User: The target is the BH2960 protein from Halalkalibacterium halodurans: MSQHFAMERQALRQLRKLRVEKRPESVLQSLYAQAILEYAIFAYRKKEIDEAIDQALEKRDQDAFMSLTNKRQVFIDEYKNGKIVEEQGHKLQLLFF

The starting design is a nanobody: QVKLEESGGGLVQAGGSLRLSCAASERTFGRAVVAWFRQAPGAEREFVAVINWSYGVTYYADSVKGRFTISRDNAKVTVYLQMNNLKREDTAVYFCAVSRSGRISISDERYEYWGQGTQVTVSS

Co-folded model of the target and the binder:
Amino acid sequence: MSQHFAMERQALRQLRKLRVEKRPESVLQSLYAQAILEYAIFAYRKKEIDEAIDQALEKRDQDAFMSLTNKRQVFIDEYKNGKIVEEQGHKLQLLFF
Amino acid sequence: QVKLEESGGGLVQAGGSLRLSCAASERTFGRAVVAWFRQAPGAEREFVAVINWSYGVTYYADSVKGRFTISRDNAKVTVYLQMNNLKREDTAVYFCAVSRSGRISISDERYEYWGQGTQVTVSS
Repeated sequence: MSQHFAMERQALRQLRKLRVEKRPESVLQSLYAQAILEYAIFAYRKKEIDEAIDQALEKRDQDAFMSLTNKRQVFIDEYKNGKIVEEQGHKLQLLFF
Repeated sequence: QVKLEESGGGLVQAGGSLRLSCAASERTFGRAVVAWFRQAPGAEREFVAVINWSYGVTYYADSVKGRFTISRDNAKVTVYLQMNNLKREDTAVYFCAVSRSGRISISDERYEYWGQGTQVTVSS
């Protein structure tokens, strides 16, 4: 149950549609597991970057701040179009923003 | 290309514990996803646990959640499976598997590299 709270509403709608289309339960479970893990990776990476930026501001480290804000933009660009997870030809689109 | 060595299997009484290890013979797992699967006699191979090497994010099969813990040691390039409160239904050959694509899956088809397996036998 705790792993469900990381699931985005849009991804859950896609899974419900696949269940209505009677896709195998193993496929649905695999897509769900992939989504949970991808959202957890996103959350971990976002937290690390945001905390590093906060620390640079607290220390008034301008070089670190500029470097980290560039890294944050690269991270945003990596996720802005979402990710596709797949199992046996069935796809689930994950959105992060 | 990735060579995997499992260890730590054996015979243990129900309620007991074992720790399995999966070591790469080469320099790093990198961005890989490392999973444990198991296969009991006459059964299909089933997913147990998975870890993303870079970020340490994990996922567990419902049958082992709360009893098994997958972890990593970056320095030794090793993934562990700590198995507590073992039950007879945990008896199986346990396999370490790696996907270098970094795509996390509970499906064994997504894993390119496999160890030879280590036997875990839980007696009553």

How does it sit on the target?

Advisor: It lies mainly along a helical stretch. With each chain numbered sequentially, not by an antibody scheme, binder CDR2 residues N52, Y55, V57 and Y59 cover target A33, L37, A40, I41, Y44 and R45. In CDR3, I104 rests on target L37 and I106 on target Q29 and S30, while binder S105, S107 and R110 make polar contacts with target E87. All structures and outcomes here are computed predictions, untested by experiment.

User: If we swap in Y59Q, I106A and E109D, does the binder hold on any differently?

Advisor: Yes, it is predicted to lose hold. In the parent, meaning the best design so far, Y59 touches target Q3, A33 and L37, I106 meets target Q29 and S30, and E109 sits near the like charge of target E87. The variant has no reliable pose. Lost hydrophobic packing is a plausible cause, but no single mutation can be blamed.

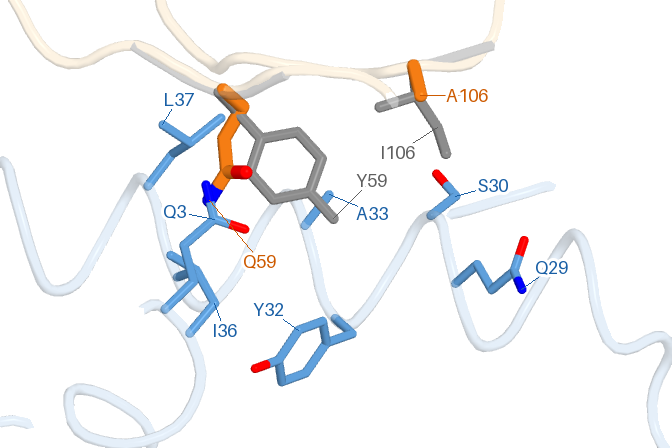
Y59Q and I106A laid onto the parent's pose, with old side chains gray, new ones orange and target residues, including Q29, S30, A33 and L37, blue. In every panel, a dashed line is a polar contact in that particular model; some don't hold up in repeat predictions, and the text doesn't count them.

User: Is I104V bad news for binding?

Advisor: No, it's predicted to be good news, and this design becomes the parent. Isoleucine leans on target L37, while valine reaches both L37 and Q34. Being one carbon smaller may let it settle closer to the helix. Binder Y59 also lets go of target Q3.

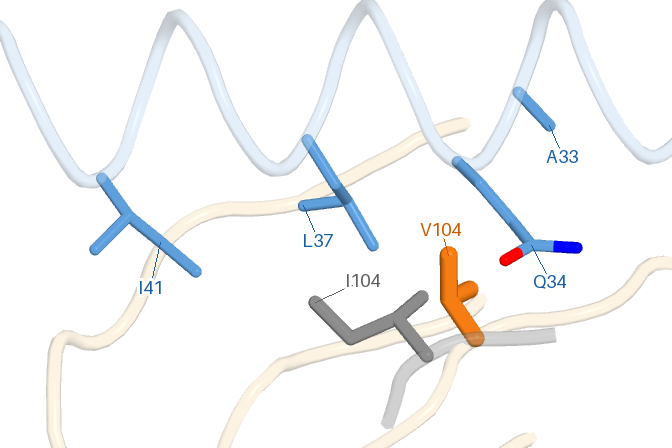
I104V beside target Q34 and L37.

User: Suppose I introduce Y55Q and I106P. What happens to binding?

Advisor: Predicted binding decreases sharply, with no dependable pose. Glutamine removes the ring lying against target I41, Y44 and R45, and proline constrains the binder's backbone beside target Q29 and S30. Either could be responsible.

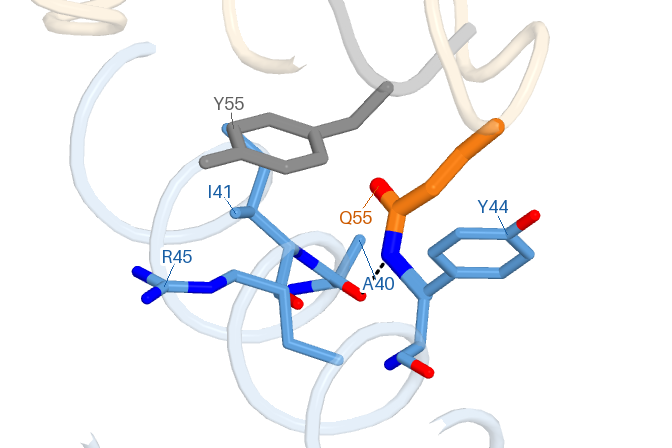
Y55Q beside target I41, Y44 and R45.

User: True or false: relative to the parent, R110S would favor binding.

Advisor: False; predicted binding is about the same, and the parent stays. Arginine forms a salt bridge with target E87 and a hydrogen bond to the backbone of target E86, whereas serine makes no lasting contact. Those bonds may be worth little overall because water competes for the same groups.

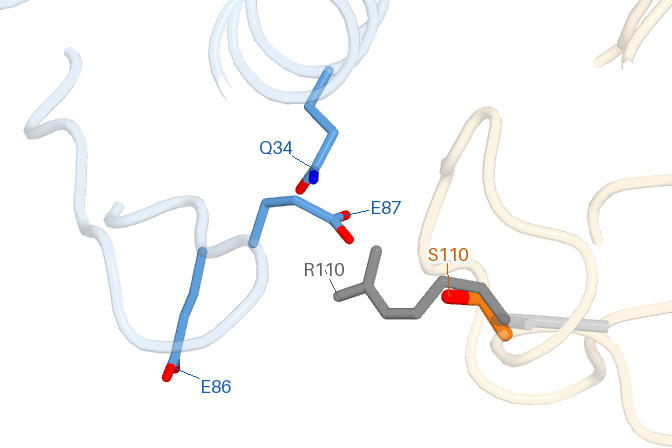
R110S with target Q34, E86 and E87.

User: With V57Y, Y59A and R110Y swapped in, does the binder's hold change?

Advisor: Yes, it is predicted to lose much of its hold, and no trustworthy pose emerges. Binder V57 fits against target L37, A40 and I41, where tyrosine may be too bulky. Y59A removes a ring from target A33 and I36, and R110Y removes the charge paired with target E87. Their effects can't be separated.

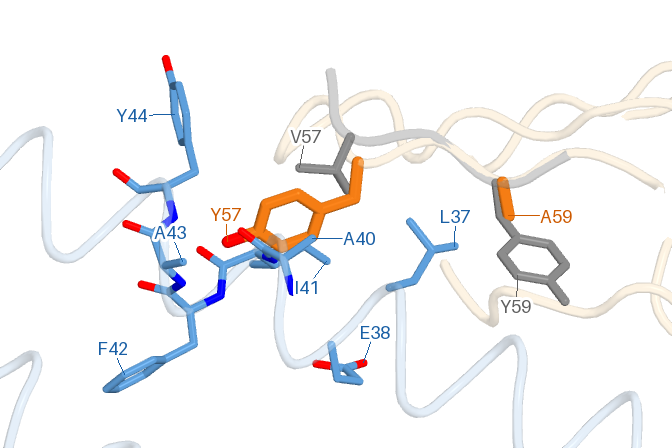
V57Y and Y59A laid onto the parent's pose, near target L37, A40 and I41.

User: Would I106L be bad news for the binder?

Advisor: No, the prediction is good news, and it is carried forward. Leucine keeps the packing against target Q29 and S30 and adds a backbone hydrogen bond to S30. Moving the side chain's branch away from the backbone may allow that approach. Binder Y59 and Y60 also pick up contacts with target Q3.

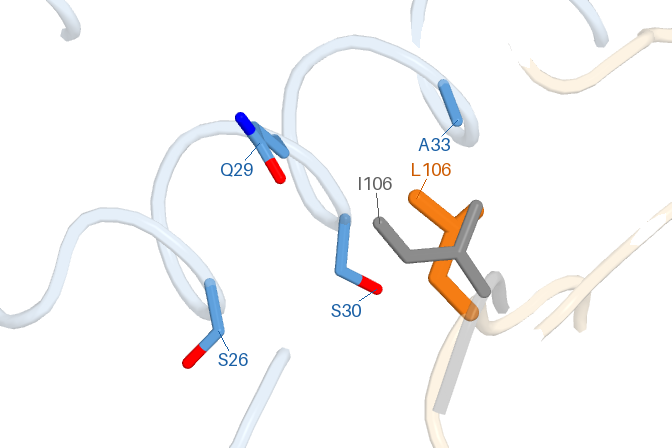
I106L beside target S26, Q29, S30 and A33.

User: What happens to binding if I introduce N52R?

Advisor: Binding is predicted to decrease. Both side chains lie against target I41, so the contacts don't explain the drop. A long, charged residue may be awkward beside that hydrophobic spot.

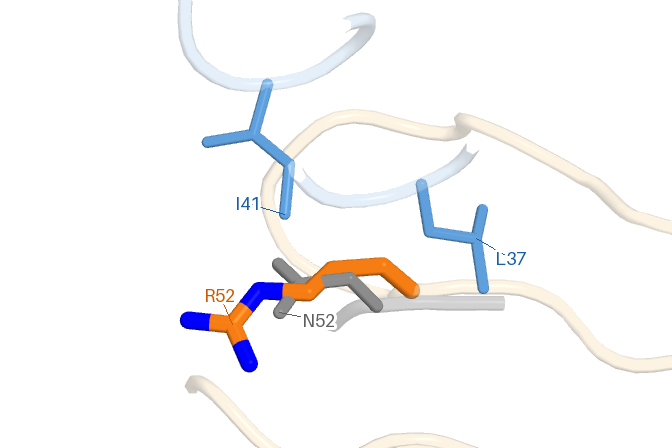
N52R beside target L37 and I41.

User: True or false: N52R together with R103K would favor binding over the parent.

Advisor: False; the pair is expected to disfavor binding. Binder R52 again meets target I41, position 103 has no persistent contact before or after, and binder L106 gains one with target A33. The drop resembles that of N52R alone, suggesting that lysine offers no rescue.

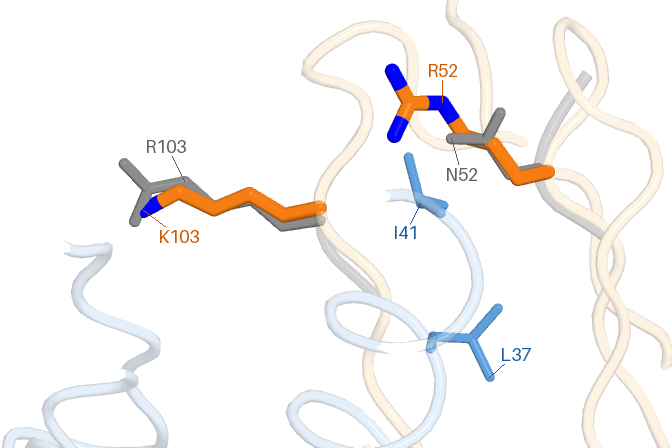
N52R and R103K, with target L37 and I41.

User: If we swap in Y55F, does the binder hold on differently?

Advisor: Yes, its modelled hold is far weaker, and its placement becomes uncertain. Tyrosine sits against target I41, Y44 and R45, and phenylalanine lacks only its hydroxyl. That suggests the hydroxyl matters. Y55 does hydrogen-bond to target R45 in the starting design, though that bond isn't evident in this parent.

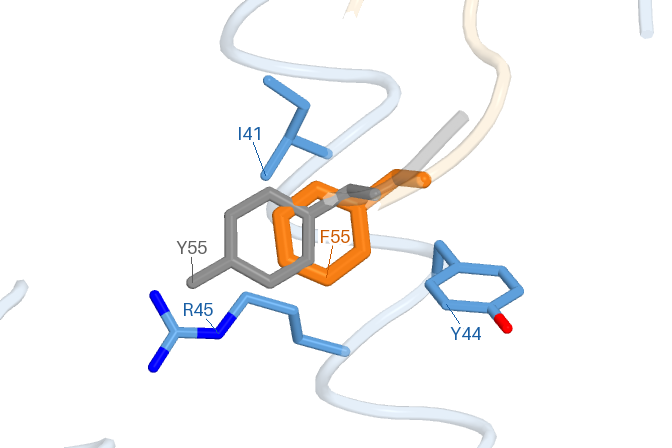
Y55F beside target I41, Y44 and R45.

User: Is R103K on its own bad news?

Advisor: No, it's predicted to be neither good nor bad, so the parent keeps arginine. The positive charge is preserved, and neither residue steadily engages the target. Binder Y60 loses its packing against target Q3 at no apparent cost.

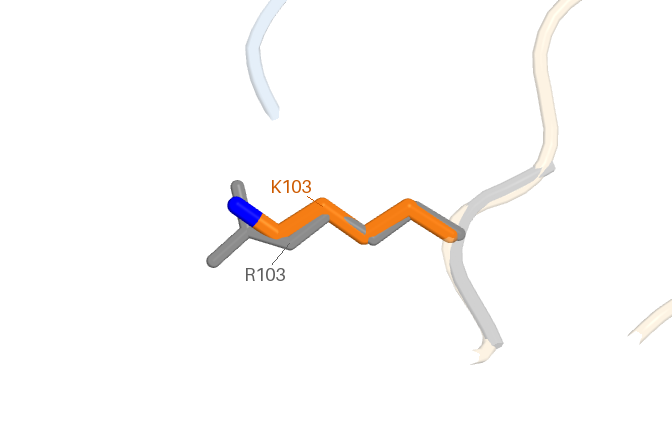
R103K, with no target residue close enough to draw.

User: Say I introduce S105D. What happens to binding?

Advisor: Computed binding decreases steeply, leaving no reliable pose. Serine hydrogen-bonds to target S30 and E87. Aspartate normally can't donate such a bond and would put a negative charge beside that glutamate, which probably explains the loss.

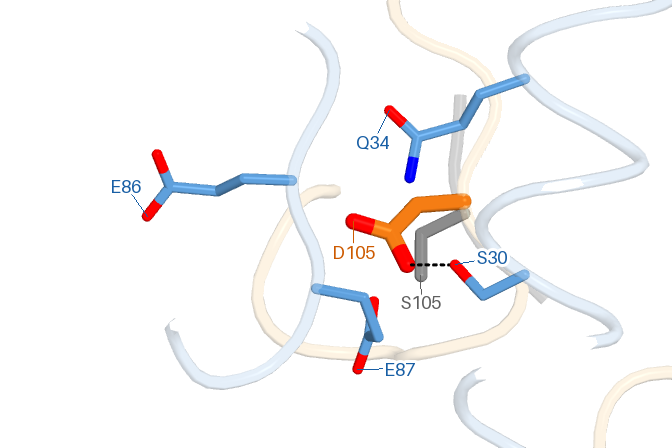
S105D among target S30, Q34, E86 and E87.

User: True or false: T58S with S107F would favor binding.

Advisor: True, by prediction, and both pass into the new parent. Binder S107 only grazes target E87, while phenylalanine spreads over target S26, V27, S30 and E87. Position 58 stays in light contact with target L37, and binder Y59 and Y60 release target Q3. The ring's added packing is a plausible reason, although this pair alone can't establish that.

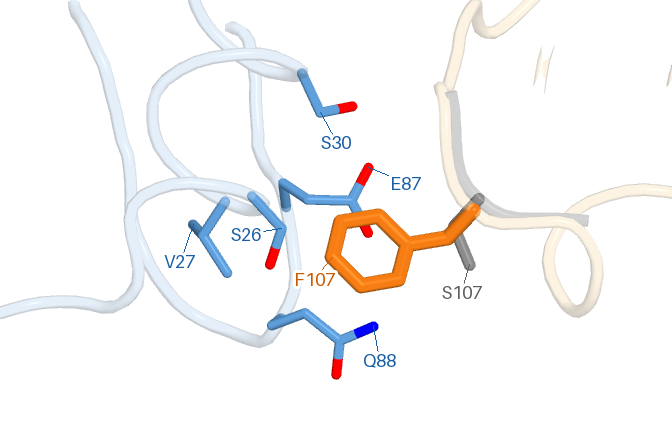
S107F beside target S26, V27, S30 and E87.

User: Does swapping in Y55G, R103V and R110G change the binder's hold?

Advisor: Yes, it is expected to hold far less well. Glycine at 55 gives up the packing on target I41, Y44 and R45, merely brushing Y44, and binder V57 loses target I41. Binder R103, which pairs with target E86 in this parent, and R110 both lose their salt bridges. Binder R31 now pairs with target E78 but also approaches the positive target residues R45 and K83, suggesting a shifted pose. No one mutation is isolated.

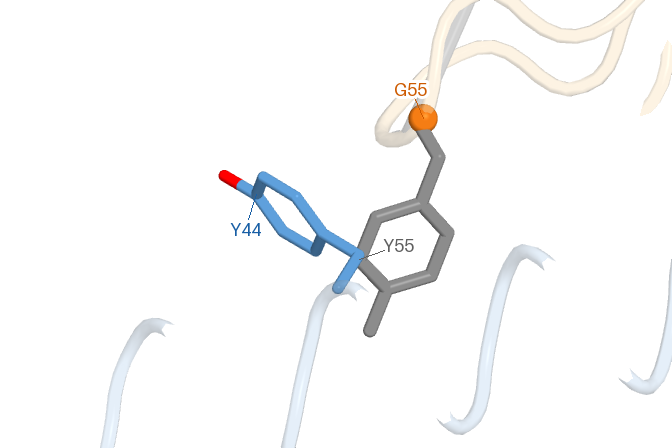
Y55G near target Y44, with the parent laid onto the new pose.

User: Are R103F and F107S together bad news for binding?

Advisor: Yes, the prediction is very bad news. Phenylalanine at 103 finds no contact to replace the salt bridge with target E86. Serine at 107 only skims target E87 and Q88, leaving the patch around target V27 uncovered. Both losses may contribute.

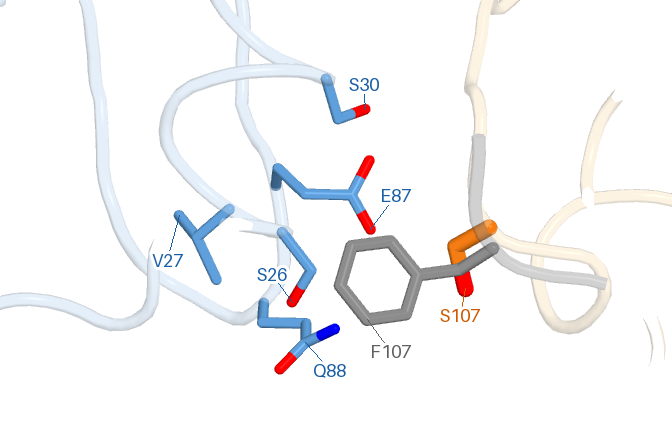
F107S with target S26, V27, S30, E87 and Q88.

User: And what happens if I introduce only F107S?

Advisor: Predicted binding decreases. Packing on target S26, V27, S30 and E87 shrinks to a faint touch on E87, which isolates the ring as useful. The drop is smaller than with R103F included, so that mutation probably does some harm too.

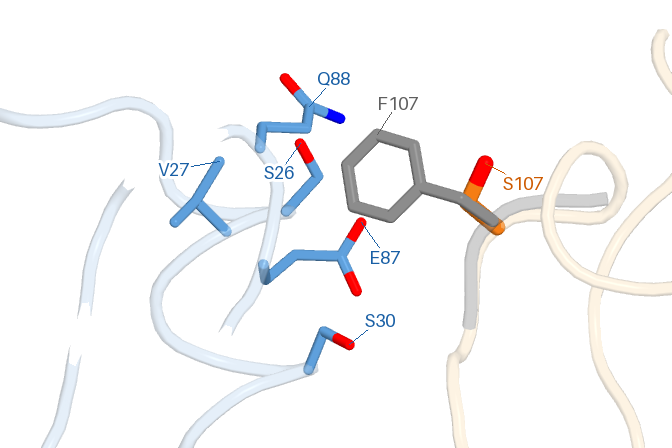
F107S beside target S26, V27, S30 and E87.

User: True or false: relative to the parent, S58T would favor binding.

Advisor: False; modelled binding is essentially unaffected, and the parent stays. Either residue only brushes target L37. This supports F107 as the source of the earlier paired gain.

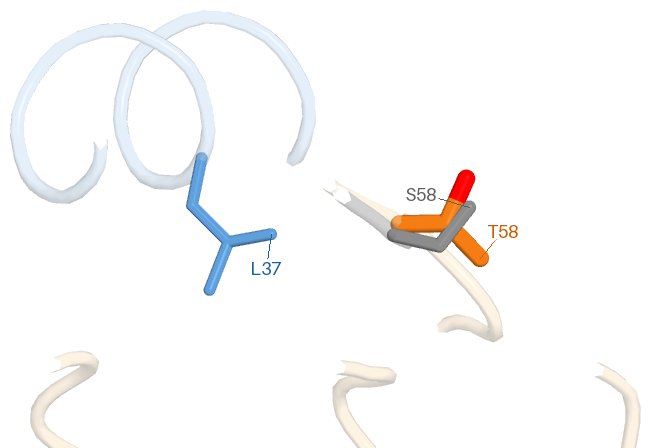
S58T beside target L37.

User: If we swap in V33A, S58T and R103K, does the binder hold on any differently?

Advisor: Yes, it is predicted to hold on better, and all three are carried forward. Binder position 33, in CDR1, has no stable target contact either way, and T58 still grazes target L37. K103 loses the salt bridge to target E86, while binder L106 gains packing on target A33.

Since the other two mutations are neutral singly, V33A may help indirectly. However, it has no design of its own, and R103K alone belongs to an earlier parent, so the cause remains open.

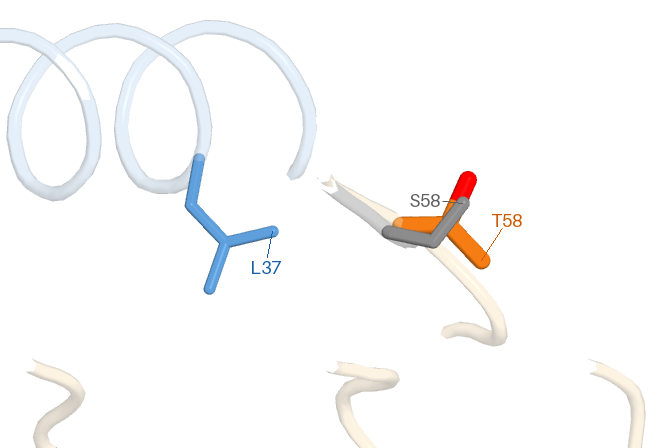
S58T next to target L37.

User: Is S105R bad news for binding?

Advisor: Yes, it's predicted to be very bad news. Arginine trades serine's hydrogen bonds to target S30 and E87 for a salt bridge with E87. Binder V104 and L106 lose their backbone hydrogen bonds to target Q34 and S30, and binder N52 leaves target I41. The bulky side chain probably pushes the loop off the helix despite its complementary charge.

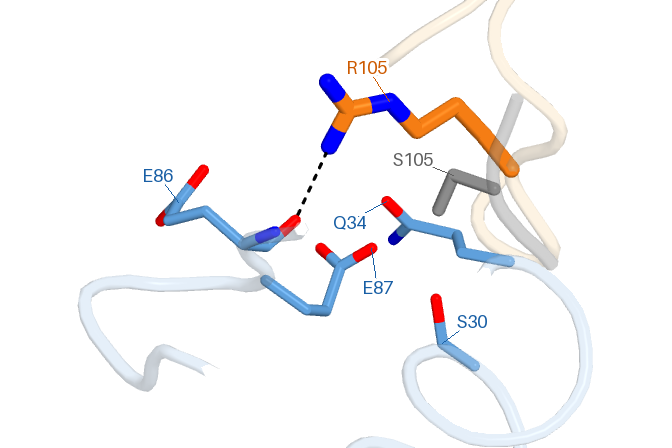
S105R among target S30, Q34, E86 and E87.

User: Suppose I introduce S105A. What happens to binding?

Advisor: Predicted binding decreases greatly. Alanine lacks serine's hydrogen bonds and makes only glancing contact with target S30, Q34 and E87. Binder L106 loses its backbone bond to target S30, and binder V104 and N52 lose packing on target Q34 and I41, respectively. With aspartate and arginine also faring poorly, the site seems to need both small size and a hydroxyl.

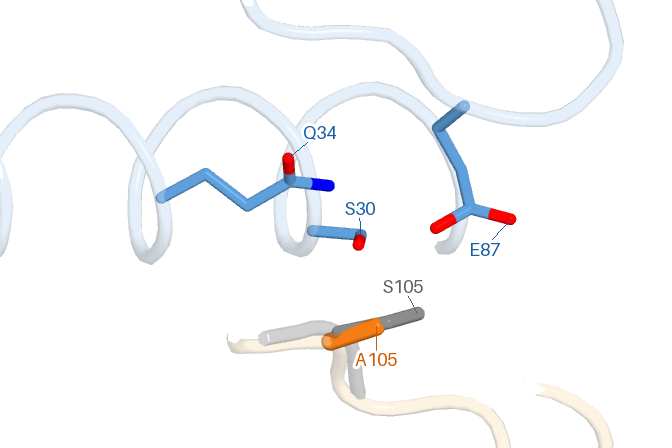
S105A beside target S30, Q34 and E87.

User: Which design comes out best, and what does this target want from a binder?

Advisor: The best design carries V33A, R103K, I104V, I106L and S107F: QVKLEESGGGLVQAGGSLRLSCAASERTFGRAAVAWFRQAPGAEREFVAVINWSYGVTYYADSVKGRFTISRDNAKVTVYLQMNNLKREDTAVYFCAVSRSGKVSLFDERYEYWGQGTQVTVSS

It is predicted to bind far better than the start, with a confidently modelled interface.

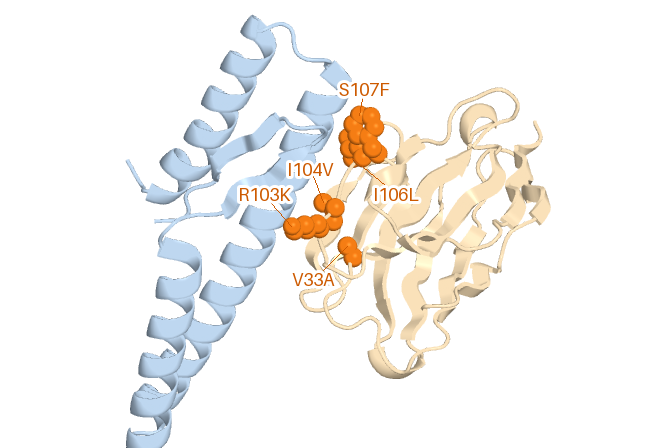
The final complex, with the target pale blue, the binder pale orange and the side chains that differ from the start as orange spheres.

The predictions favor a close fit along the target helix from two loops. In CDR3, they favor a compact valine at 104 against target Q34 and L37, serine at 105 bonding to target S30 and E87, leucine at 106 against target Q29, S30 and A33, and phenylalanine at 107 over target S26 and V27.

In CDR2, they favor tyrosine at 55, hydroxyl included, against target I41, Y44 and R45. Binder V57 and Y59 cover the hydrophobic middle of the helix and look worth keeping, though that evidence comes only from combined mutations. Binder position 58 accepts serine or threonine, and the salt bridges from binder 103 and 110 each appear dispensable in at least one design.

The predictions argue against arginine at binder position 52, replacing Y55, shrinking F107 to serine, or giving up S105, even for a residue that adds a salt bridge.